# Notebook: a nanobody against a bacterial HEPN domain-containing protein

The target is a HEPN domain-containing protein from Bacteria, and the binder is a nanobody, a single antibody domain that meets its target through three variable loops (CDR1, CDR2 and CDR3) and, here, part of its framework.

Target sequence: MPRNAEGYYLEWLKKAEEDALSIEAILKEKGAPSTGCFLSQQMAEKYLKGLLVFHEQSFPKVHDLLQLESLLLDPEPGVGKLHQDLNFLNRYYIETRYPGDYAEFSWNECHEAYQSACRVKEFVLSKIPPH

Starting nanobody: QVQLVESGGGLVQAGGSLRLSCAASGFTISKTASGWYRQAPGKEREFVAAISSSGSSTYYADSVKGRFTISRDNAKNTVYLQMNSLKPEDTAVYYCAVVGASDADNGYFERYWGQGTQVTVSS

Backbone model:
């Protein structure tokens, strides 16, 4: 297969890790917990899309993590184990993205969101061989 | 239109067994993965089990592994959940789910849910 096609999923994983680094900086330096929650949803989204690309499966432009879970259920039925994490994270993506569209989030909630995103990362990486 | 009808729920003593059925219409169950989920009062819906489109792979939540078995009968367009050694913590509404195209022209897929069937396990 062409090198570009084989490596495309790695670009999604790289972008997801950039979100993880930003979340860790927010947690360490006491940034904004709402931003940490949003980036945790983005991190999970990018990891799931990377896994879809790894399976050579197309997907529409969506931010709904439960849609991505549904698309992955056939190639990776074990993704169902993430359902609660994905449902929890899904609330942090808001279509309008206006300041008044969501409530202020606690640091505890931000930590939990990141833990959920890390579980998504661990699942995805368990299905993709080391590169 | 996709319709899923669950049946087989009820009241059972701890240690007992139930078999849930999910009959699908408007969709061929063998075309995608099928799953069972459950929701206890005041809790979020959680994964229970899934079976791949080929039927060759099954997956279970840790809390039910070894006690529950997902299976499928393609001729009846039906997915099953055999629940053995039931515990009070298994009490929930059980939903089956399948995935189908909701907008094939744009590549959108949705998980379709049944109405649910109540399982109550008494001590």
């Amino acid at each position: 297969m062409p090198r570009n096609a084989e490596g495309y999923y790695l670009e999604w994983l790289k972008k997801a890790e950039e979100d993880a680094l930003s979340i860790e900086a927010i947690l360490k330096e006491k940034g904004a917990p709402s931003t940490g929650c949003f980036l945790s949803q983005q991190m999970a989204e990018k990891y799931l899309k990377g896994l879809l690309v790894f399976h050579e499966q197309s997907f529409p432009k969506v931010h709904d993590l439960l849609q991505l879970e549904s698309l992955l259920l056939d190639p990776e039925p074990g993704v169902g184990k993430l359902h609660q994490d994905l449902n929890f994270l899904n609330r942090y993506y808001i279509e309008t993205r206006y300041p008044g569209d969501y409530a202020e989030f606690s640091w505890n909630e931000c930590h939990e969101a990141y833990q959920s995103a890390c579980r998504v990362k661990e699942f995805v990486l368990s299905k993709i061989p080391p590169h | 239109q996709v319709q899923l009808v669950e049946s087989g729920g009820g009241l059972v003593q701890a240690g007992g067994s139930l078999r849930l059925s999910c009959a699908a219409s408007g969709f061929t169950i063998s075309k995608t993965a099928s799953g069972w989920y459950r929701q206890a009062p005041g809790k979020e819906r959680e994964f229970v089990a899934a079976i791949s489109s080929s039927g060759s792979s099954t997956y279970y939540a840790d809390s039910v592994k070894g006690r529950f078995t997902i299976s499928r009968d393609n001729a009846k367009n039906t997915v099953y959940l055999q629940m053995n050694s039931l515990k009070p913590e298994d009490t929930a509404v059980y939903y089956c789910a399948v995935v189908g195209a909701s907008d094939a022209d744009n590549g959108y897929f949705e998980r379709y849910w049944g109405q649910g069937t109540q399982v109550t396990v008494s001590s």

Residues are numbered sequentially along each chain. All structures and all effects described here come from computation on modelled interfaces, not from experiment.

The chemical problem is a mixed surface. The target offers greasy leucines (L71, L73), acidic residues (E69, D74, and D64 nearby), a compact P77–G78–G80 stretch, and a polar, partly basic patch at K81, H83 and Q84. A binder has to cover the greasy parts without leaving charged groups poorly matched.

In the starting model, the nanobody's A33 (CDR1) packs against the target's L73 and D74, and its S53 (CDR2) hydrogen-bonds to D74. Y59 (CDR2) covers P77 and G78. In CDR3, V99 touches S70, Y108 lies on P60 and V62, F109 packs on L71, and R111 forms a salt bridge with E69. Framework residues Y37, F47 and W113 reach H83, G80 and K81. This is the first incumbent, the design each new one is compared with.

## S53R with N106V

This design carries two mutations, S53R in CDR2 and N106V in CDR3. Their combined predicted effect is negative, and the incumbent stays. In the incumbent, the binder's S53 hydrogen-bonds to the target's D74 through both its backbone and its side chain, while N106 only grazes P60. The model of the double mutant is too uncertain for its new contacts to be read. Arginine's positive charge could in principle suit acidic D74, but its bulk may disturb serine's compact arrangement. The pair cannot show which mutation does the harm.

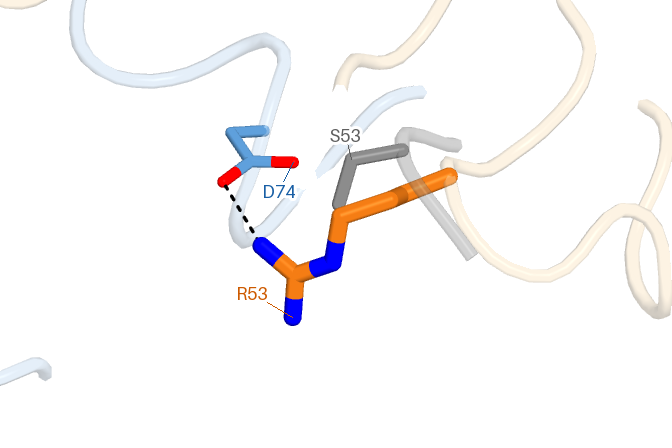
Close-up of S53R beside the target's D74, with the old side chain in gray, the new one in orange and the target residue in blue. Each close-up shows one of several predicted models, with close polar atoms joined by dashes; the text goes by what most predictions agree on, which may be fewer bonds.

## N106S

N106S, again in CDR3, is computed to be neutral, and the incumbent is kept. The binder's N106 makes only slight contact with the target's P60, and S106 does the same. One small polar residue replaces another at the edge of the interface, which probably explains why so little changes. The model also shows Y37 of the binder hydrogen-bonding to the target's E69, but this brings no clear predicted gain.

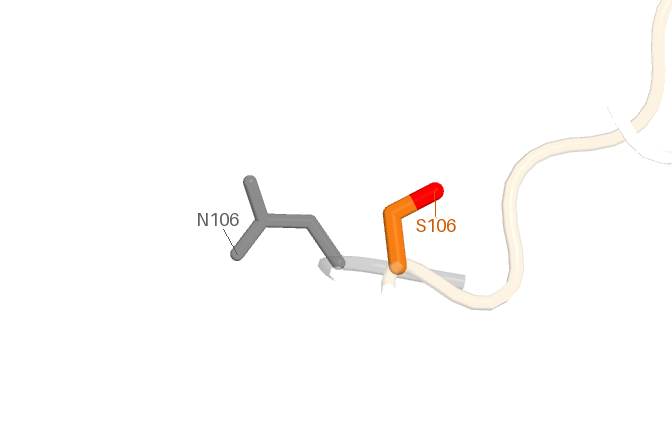
Close-up of N106S, where no target residue is close enough to be drawn.

## S53Y

At the CDR2 position facing the target's D74, the mutation S53Y is computed to be unfavorable. The incumbent does not change. Its S53 holds D74 with a side-chain and a backbone hydrogen bond. Tyrosine also carries a hydroxyl, yet the model gives no dependable placement for Y53. Size is the likeliest difference: a large aromatic ring has to fit where a very small side chain sat. That reading also suits the arginine design, although N106V came with it.

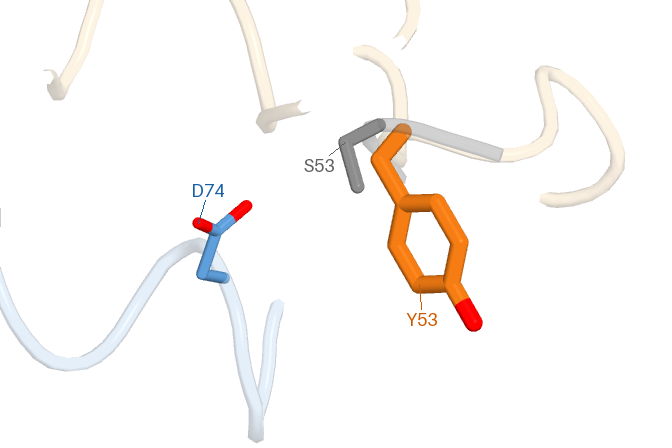
Close-up of S53Y beside the target's D74.

## Y108L

Y108L, in CDR3, has a predicted effect close to zero, so the incumbent remains in place. Y108 of the binder packs on the target's P60 and V62, whereas L108 touches both only lightly. Leucine keeps the greasy character but gives up the broad aromatic ring. Since less contact costs nothing noticeable in the prediction, the tyrosine's packing here probably contributes little.

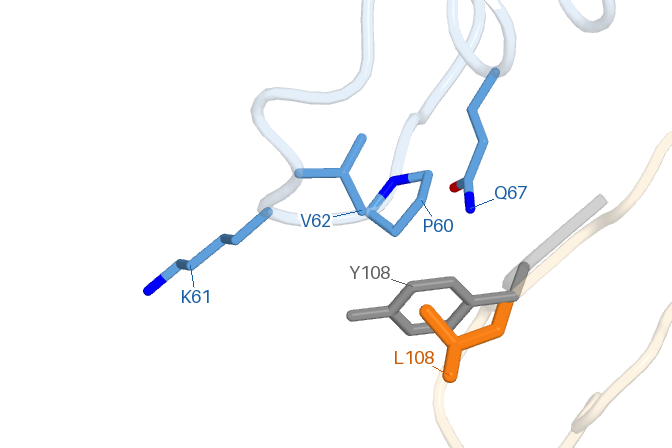
Close-up of Y108L near the target's P60, K61, V62 and Q67.

## A33K with G107V

Here A33K in CDR1 is combined with G107V in CDR3. Together they are computed to be unfavorable, and the design is set aside. The incumbent's A33 packs closely on the target's L73 and D74, while G107 just brushes P60. Neither replacement can be placed with confidence. Lysine might be expected to welcome acidic D74, but it is much longer than alanine and may not fit. Valine is also bulkier than glycine, so the blame cannot be divided between them.

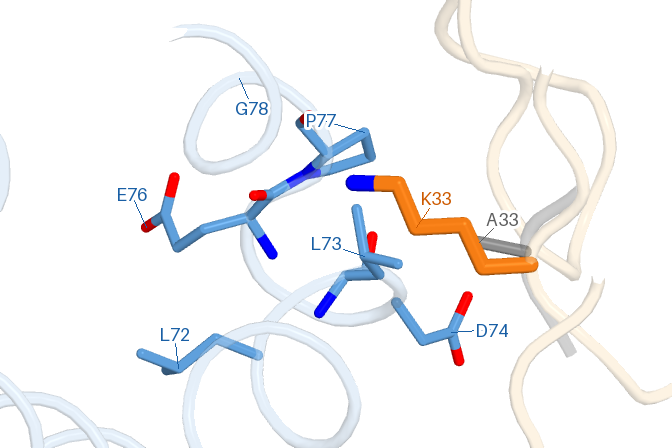
Close-up of A33K, laid onto the earlier design's pose, near the target's L72, L73, D74, E76, P77 and G78.

## Y108D with F109Y

Two neighbors in CDR3 change at once, Y108D and F109Y, and the predicted effect is negative. The incumbent carries on unchanged. Its Y108 lies against the target's P60 and V62; its F109 packs on L71 and hydrogen-bonds to Q67 through the backbone. Neither contact set can be traced reliably in the new model. Both mutations add polarity beside greasy target residues, a plausible cost. Y108L was neutral, but that does not clear Y108D, which introduces a negative charge.

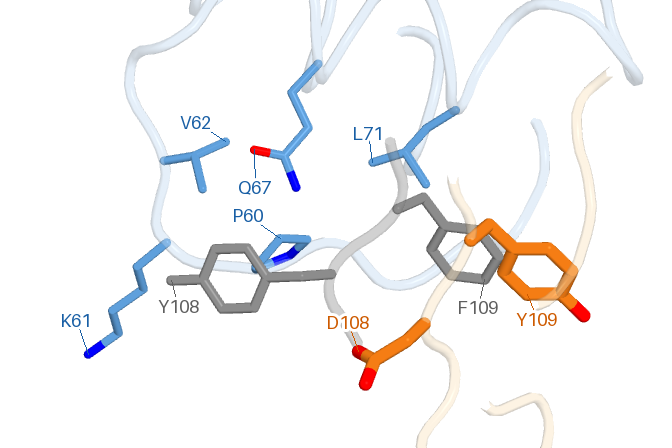
Close-up of F109Y and Y108D near the target's P60, K61, V62, Q67 and L71.

## A33Y

Alone in CDR1, A33Y is computed to be unfavorable, leaving the incumbent as it was. The binder's A33 is a small, greasy residue seated against the target's L73 and D74. Y33 has no trustworthy position in the model. Tyrosine could offer both a ring and a hydroxyl, so a shortage of possible interactions is not the obvious problem. Lack of room for the larger side chain is the simpler inference.

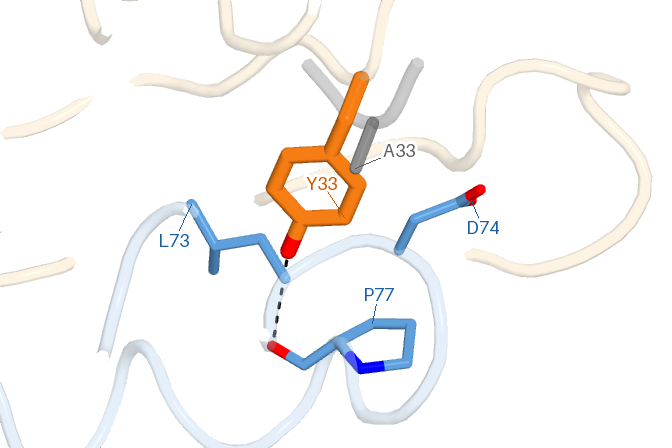
Close-up of A33Y near the target's L73, D74 and P77.

## A33E

A33E puts an acidic side chain at the same CDR1 position, and its predicted effect is negative. The incumbent still holds. Alanine's snug contact with the target's L73 and D74 gives way to a placement the model cannot settle. Glutamate would bring negative charge toward acidic D74, which may add to the penalty. Size remains the explanation that fits lysine, tyrosine and glutamate alike, bearing in mind that lysine was tested alongside G107V.

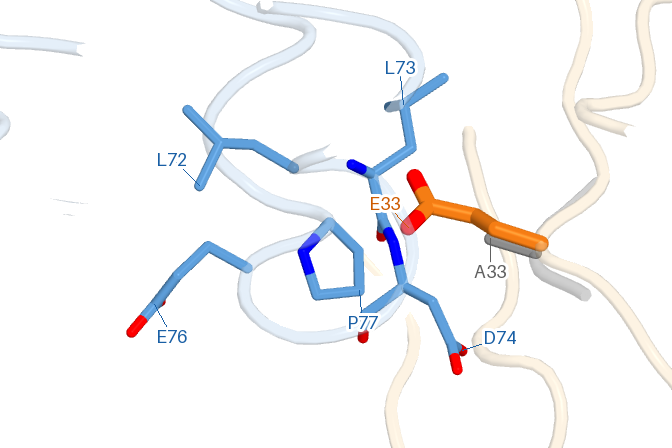
Close-up of A33E, laid onto the earlier design's pose, near the target's L72, L73, D74, E76 and P77.

## S52T

The CDR2 mutation S52T is predicted to be neutral, and the incumbent is retained. S52 of the binder lightly touches the target's D74 and P77; T52 packs more firmly on P77. Threonine keeps serine's hydroxyl and adds a methyl group, so the extra contact with proline makes sense. It does not turn into a noticeable predicted improvement.

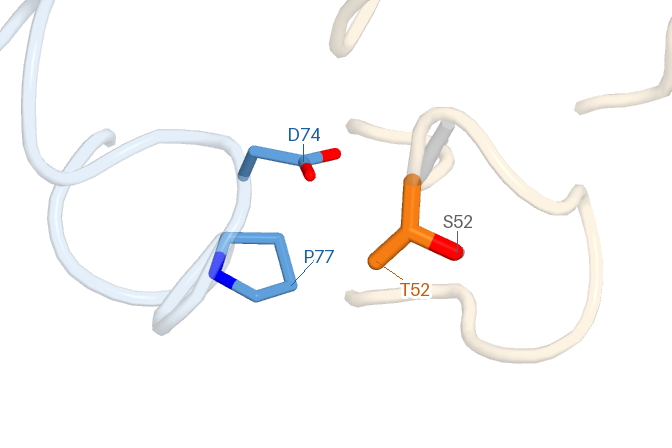
Close-up of S52T near the target's D74 and P77.

## Y59R

With Y59R in CDR2, the predicted effect is negative, so this design is not carried forward. The incumbent's Y59 packs on the target's P77 and G78. For R59 the model offers no firm position. Arginine has reach and charge but no aromatic ring, and losing that ring from the proline–glycine surface is a likely reason for the decline.

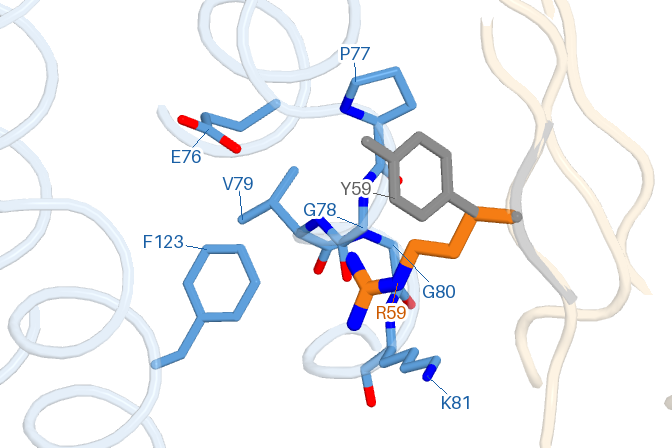
Close-up of Y59R, laid onto the earlier design's pose, near the target's E76, P77, G78, V79, G80, K81 and F123.

## K31T with R111L

This design joins K31T in CDR1 to R111L in CDR3. The pair is computed to be strongly favorable, a large gain, and becomes the new incumbent. Residue 31 has no steady contact with the target before or after. The old R111 forms a salt bridge with the target's E69 and hydrogen-bonds to S70 and H83. L111 gives these up, keeping a backbone hydrogen bond to S70.

Elsewhere, the binder's Y37 now hydrogen-bonds to E69, and V99 also packs on L73. One inference is that uncharged leucine avoids the cost of stripping water from arginine, while Y37 still gives E69 a polar partner. The two mutations were not separated, so neither can be credited alone.

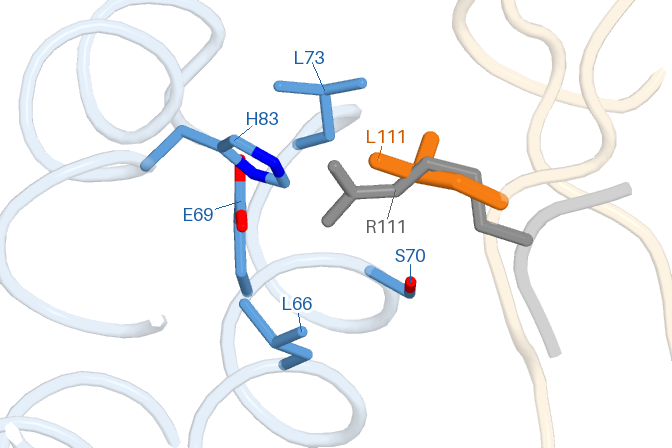
Close-up of R111L near the target's L66, E69, S70, L73 and H83.

## V99A

Built on the K31T and R111L design, V99A in CDR3 has a positive predicted effect. It is a plain gain, and the design becomes the incumbent. The smaller A99 still packs on the target's S70 and L73, just as V99 did. Around it, F109's backbone hydrogen bond moves from Q67 to S70, L111 trades its backbone hydrogen bond to S70 for packing on the same residue, and E44's backbone hydrogen-bonds to Q84. Trimming the side chain may let CDR3 settle slightly differently, though the contacts alone do not prove it.

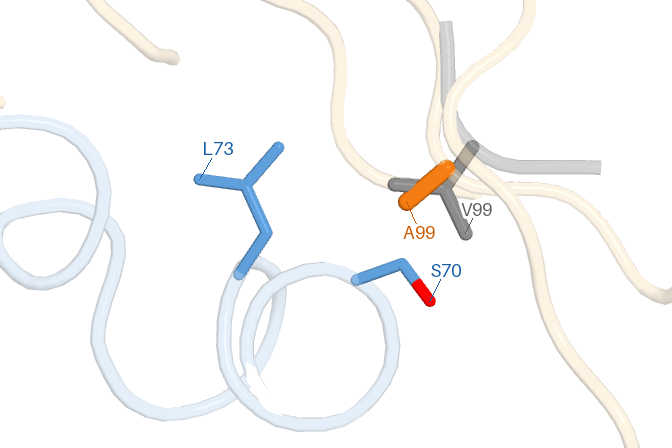
Close-up of V99A near the target's S70 and L73.

## S52G

S52G removes the side chain at this CDR2 position, and it is computed to be strongly unfavorable. The incumbent stays. S52 makes only light contact with the target's D74 and P77, so lost contact alone hardly explains so large a drop. Glycine makes a backbone more flexible, which may loosen the loop that also carries S53. The new model is too unsure to confirm this.

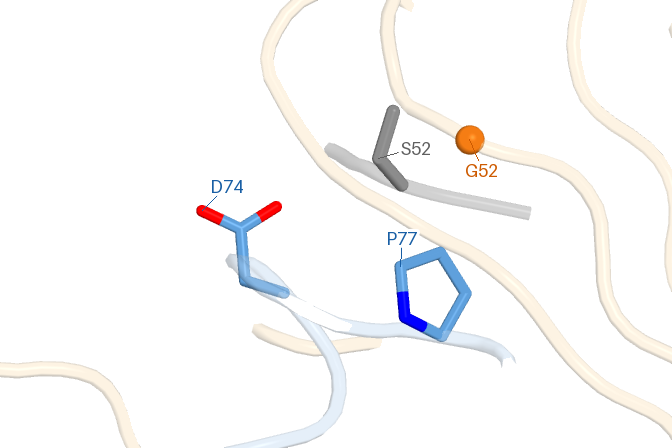
Close-up of S52G near the target's D74 and P77.

## Y59L

For Y59L in CDR2, the predicted effect is strongly negative, and the incumbent is unchanged. Its Y59 now packs on the target's P77, G78 and K81 and hydrogen-bonds to K81. L59 cannot be placed with confidence. Leucine stays greasy but has neither an aromatic ring nor a hydroxyl. As with arginine, the missing ring is a reasonable explanation, and here the hydrogen bond to K81 is also at stake.

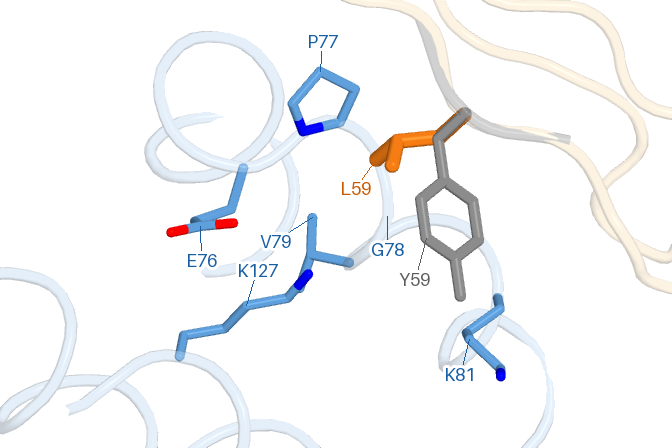
Close-up of Y59L, laid onto the earlier design's pose, near the target's E76, P77, G78, V79, K81 and K127.

## S34V

S34V, in CDR1, is computed to be favorable. The gain is plain, and this design replaces the incumbent. S34 has no steady contact with the target, while V34 lightly touches L73, a greasy match for a greasy side chain.

The rest of the interface shifts in both directions. The binder's F109 gains packing on P60 and E110 packs on Q67, but E110 also sits near D64, another negative charge. A99 no longer packs on S70, and Y108 leaves P60 and V62. These mixed changes do not fully explain the predicted gain.

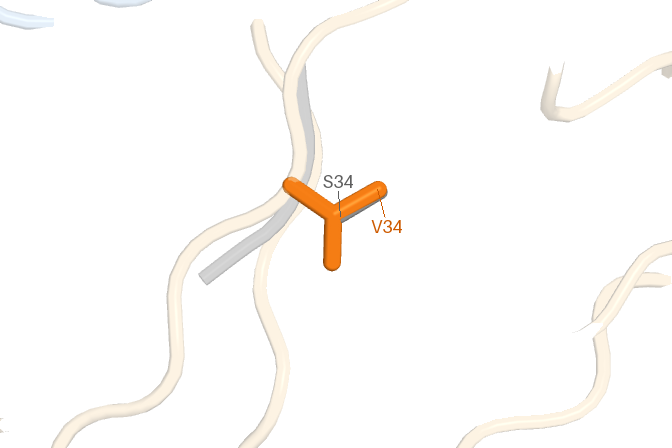
Close-up of S34V, where no target residue is close enough to be drawn.

## The overall best design

The S34V design is the overall best. It carries K31T, S34V, V99A and R111L, and its computed advantage over the starting nanobody is large.

Final nanobody: QVQLVESGGGLVQAGGSLRLSCAASGFTISTTAVGWYRQAPGKEREFVAAISSSGSSTYYADSVKGRFTISRDNAKNTVYLQMNSLKPEDTAVYYCAVAGASDADNGYFELYWGQGTQVTVSS

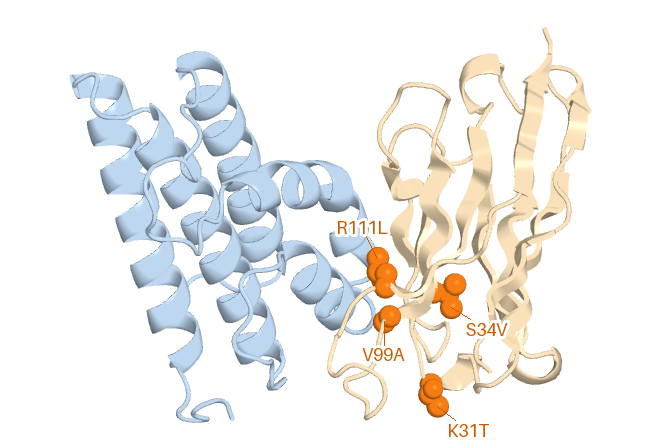
The whole final complex, with the target in pale blue, the binder in pale orange and the side chains that differ from the start shown as orange spheres.

## What this target wants from a binder

The predictions favor small residues close to the target's D74. At position 33, alanine fits against L73 and D74, while the larger side chains tried there all do worse, with lysine's result shared with G107V. At position 53, serine is favored for its hydrogen bonds to D74; tyrosine does worse, as does arginine in combination with N106V. Position 52 accepts serine or threonine but not glycine, so a side chain there seems to matter even though its contact is light.

At position 59, the predictions favor tyrosine, which covers P77 and G78 and can hydrogen-bond to K81. Neither arginine's charge nor leucine's greasiness replaces it.

In CDR3, leucine at 111 appears in the large predicted gain, but together with K31T. The lesson is that a salt bridge to E69 is not indispensable, not that leucine alone earns the improvement. Alanine at 99 is favored over valine, and valine at 34 over serine. F109 is worth keeping for its contact with L71, though its only replacement was tested with Y108D. Positions 106 and 108 tolerate N106S and Y108L, so they look like less rewarding places to seek gains.

The framework contributes too: in the final model Y37 meets E69 and H83, F47 covers G80 and K81, and W113 packs on H83. None of these was mutated, so keeping them is a cautious choice rather than a tested rule. What the predictions advise against is bulk at 33 or 53, glycine at 52, and loss of the tyrosine at 59. The negative charge of E110 near D64 remains a possible weakness, untested here.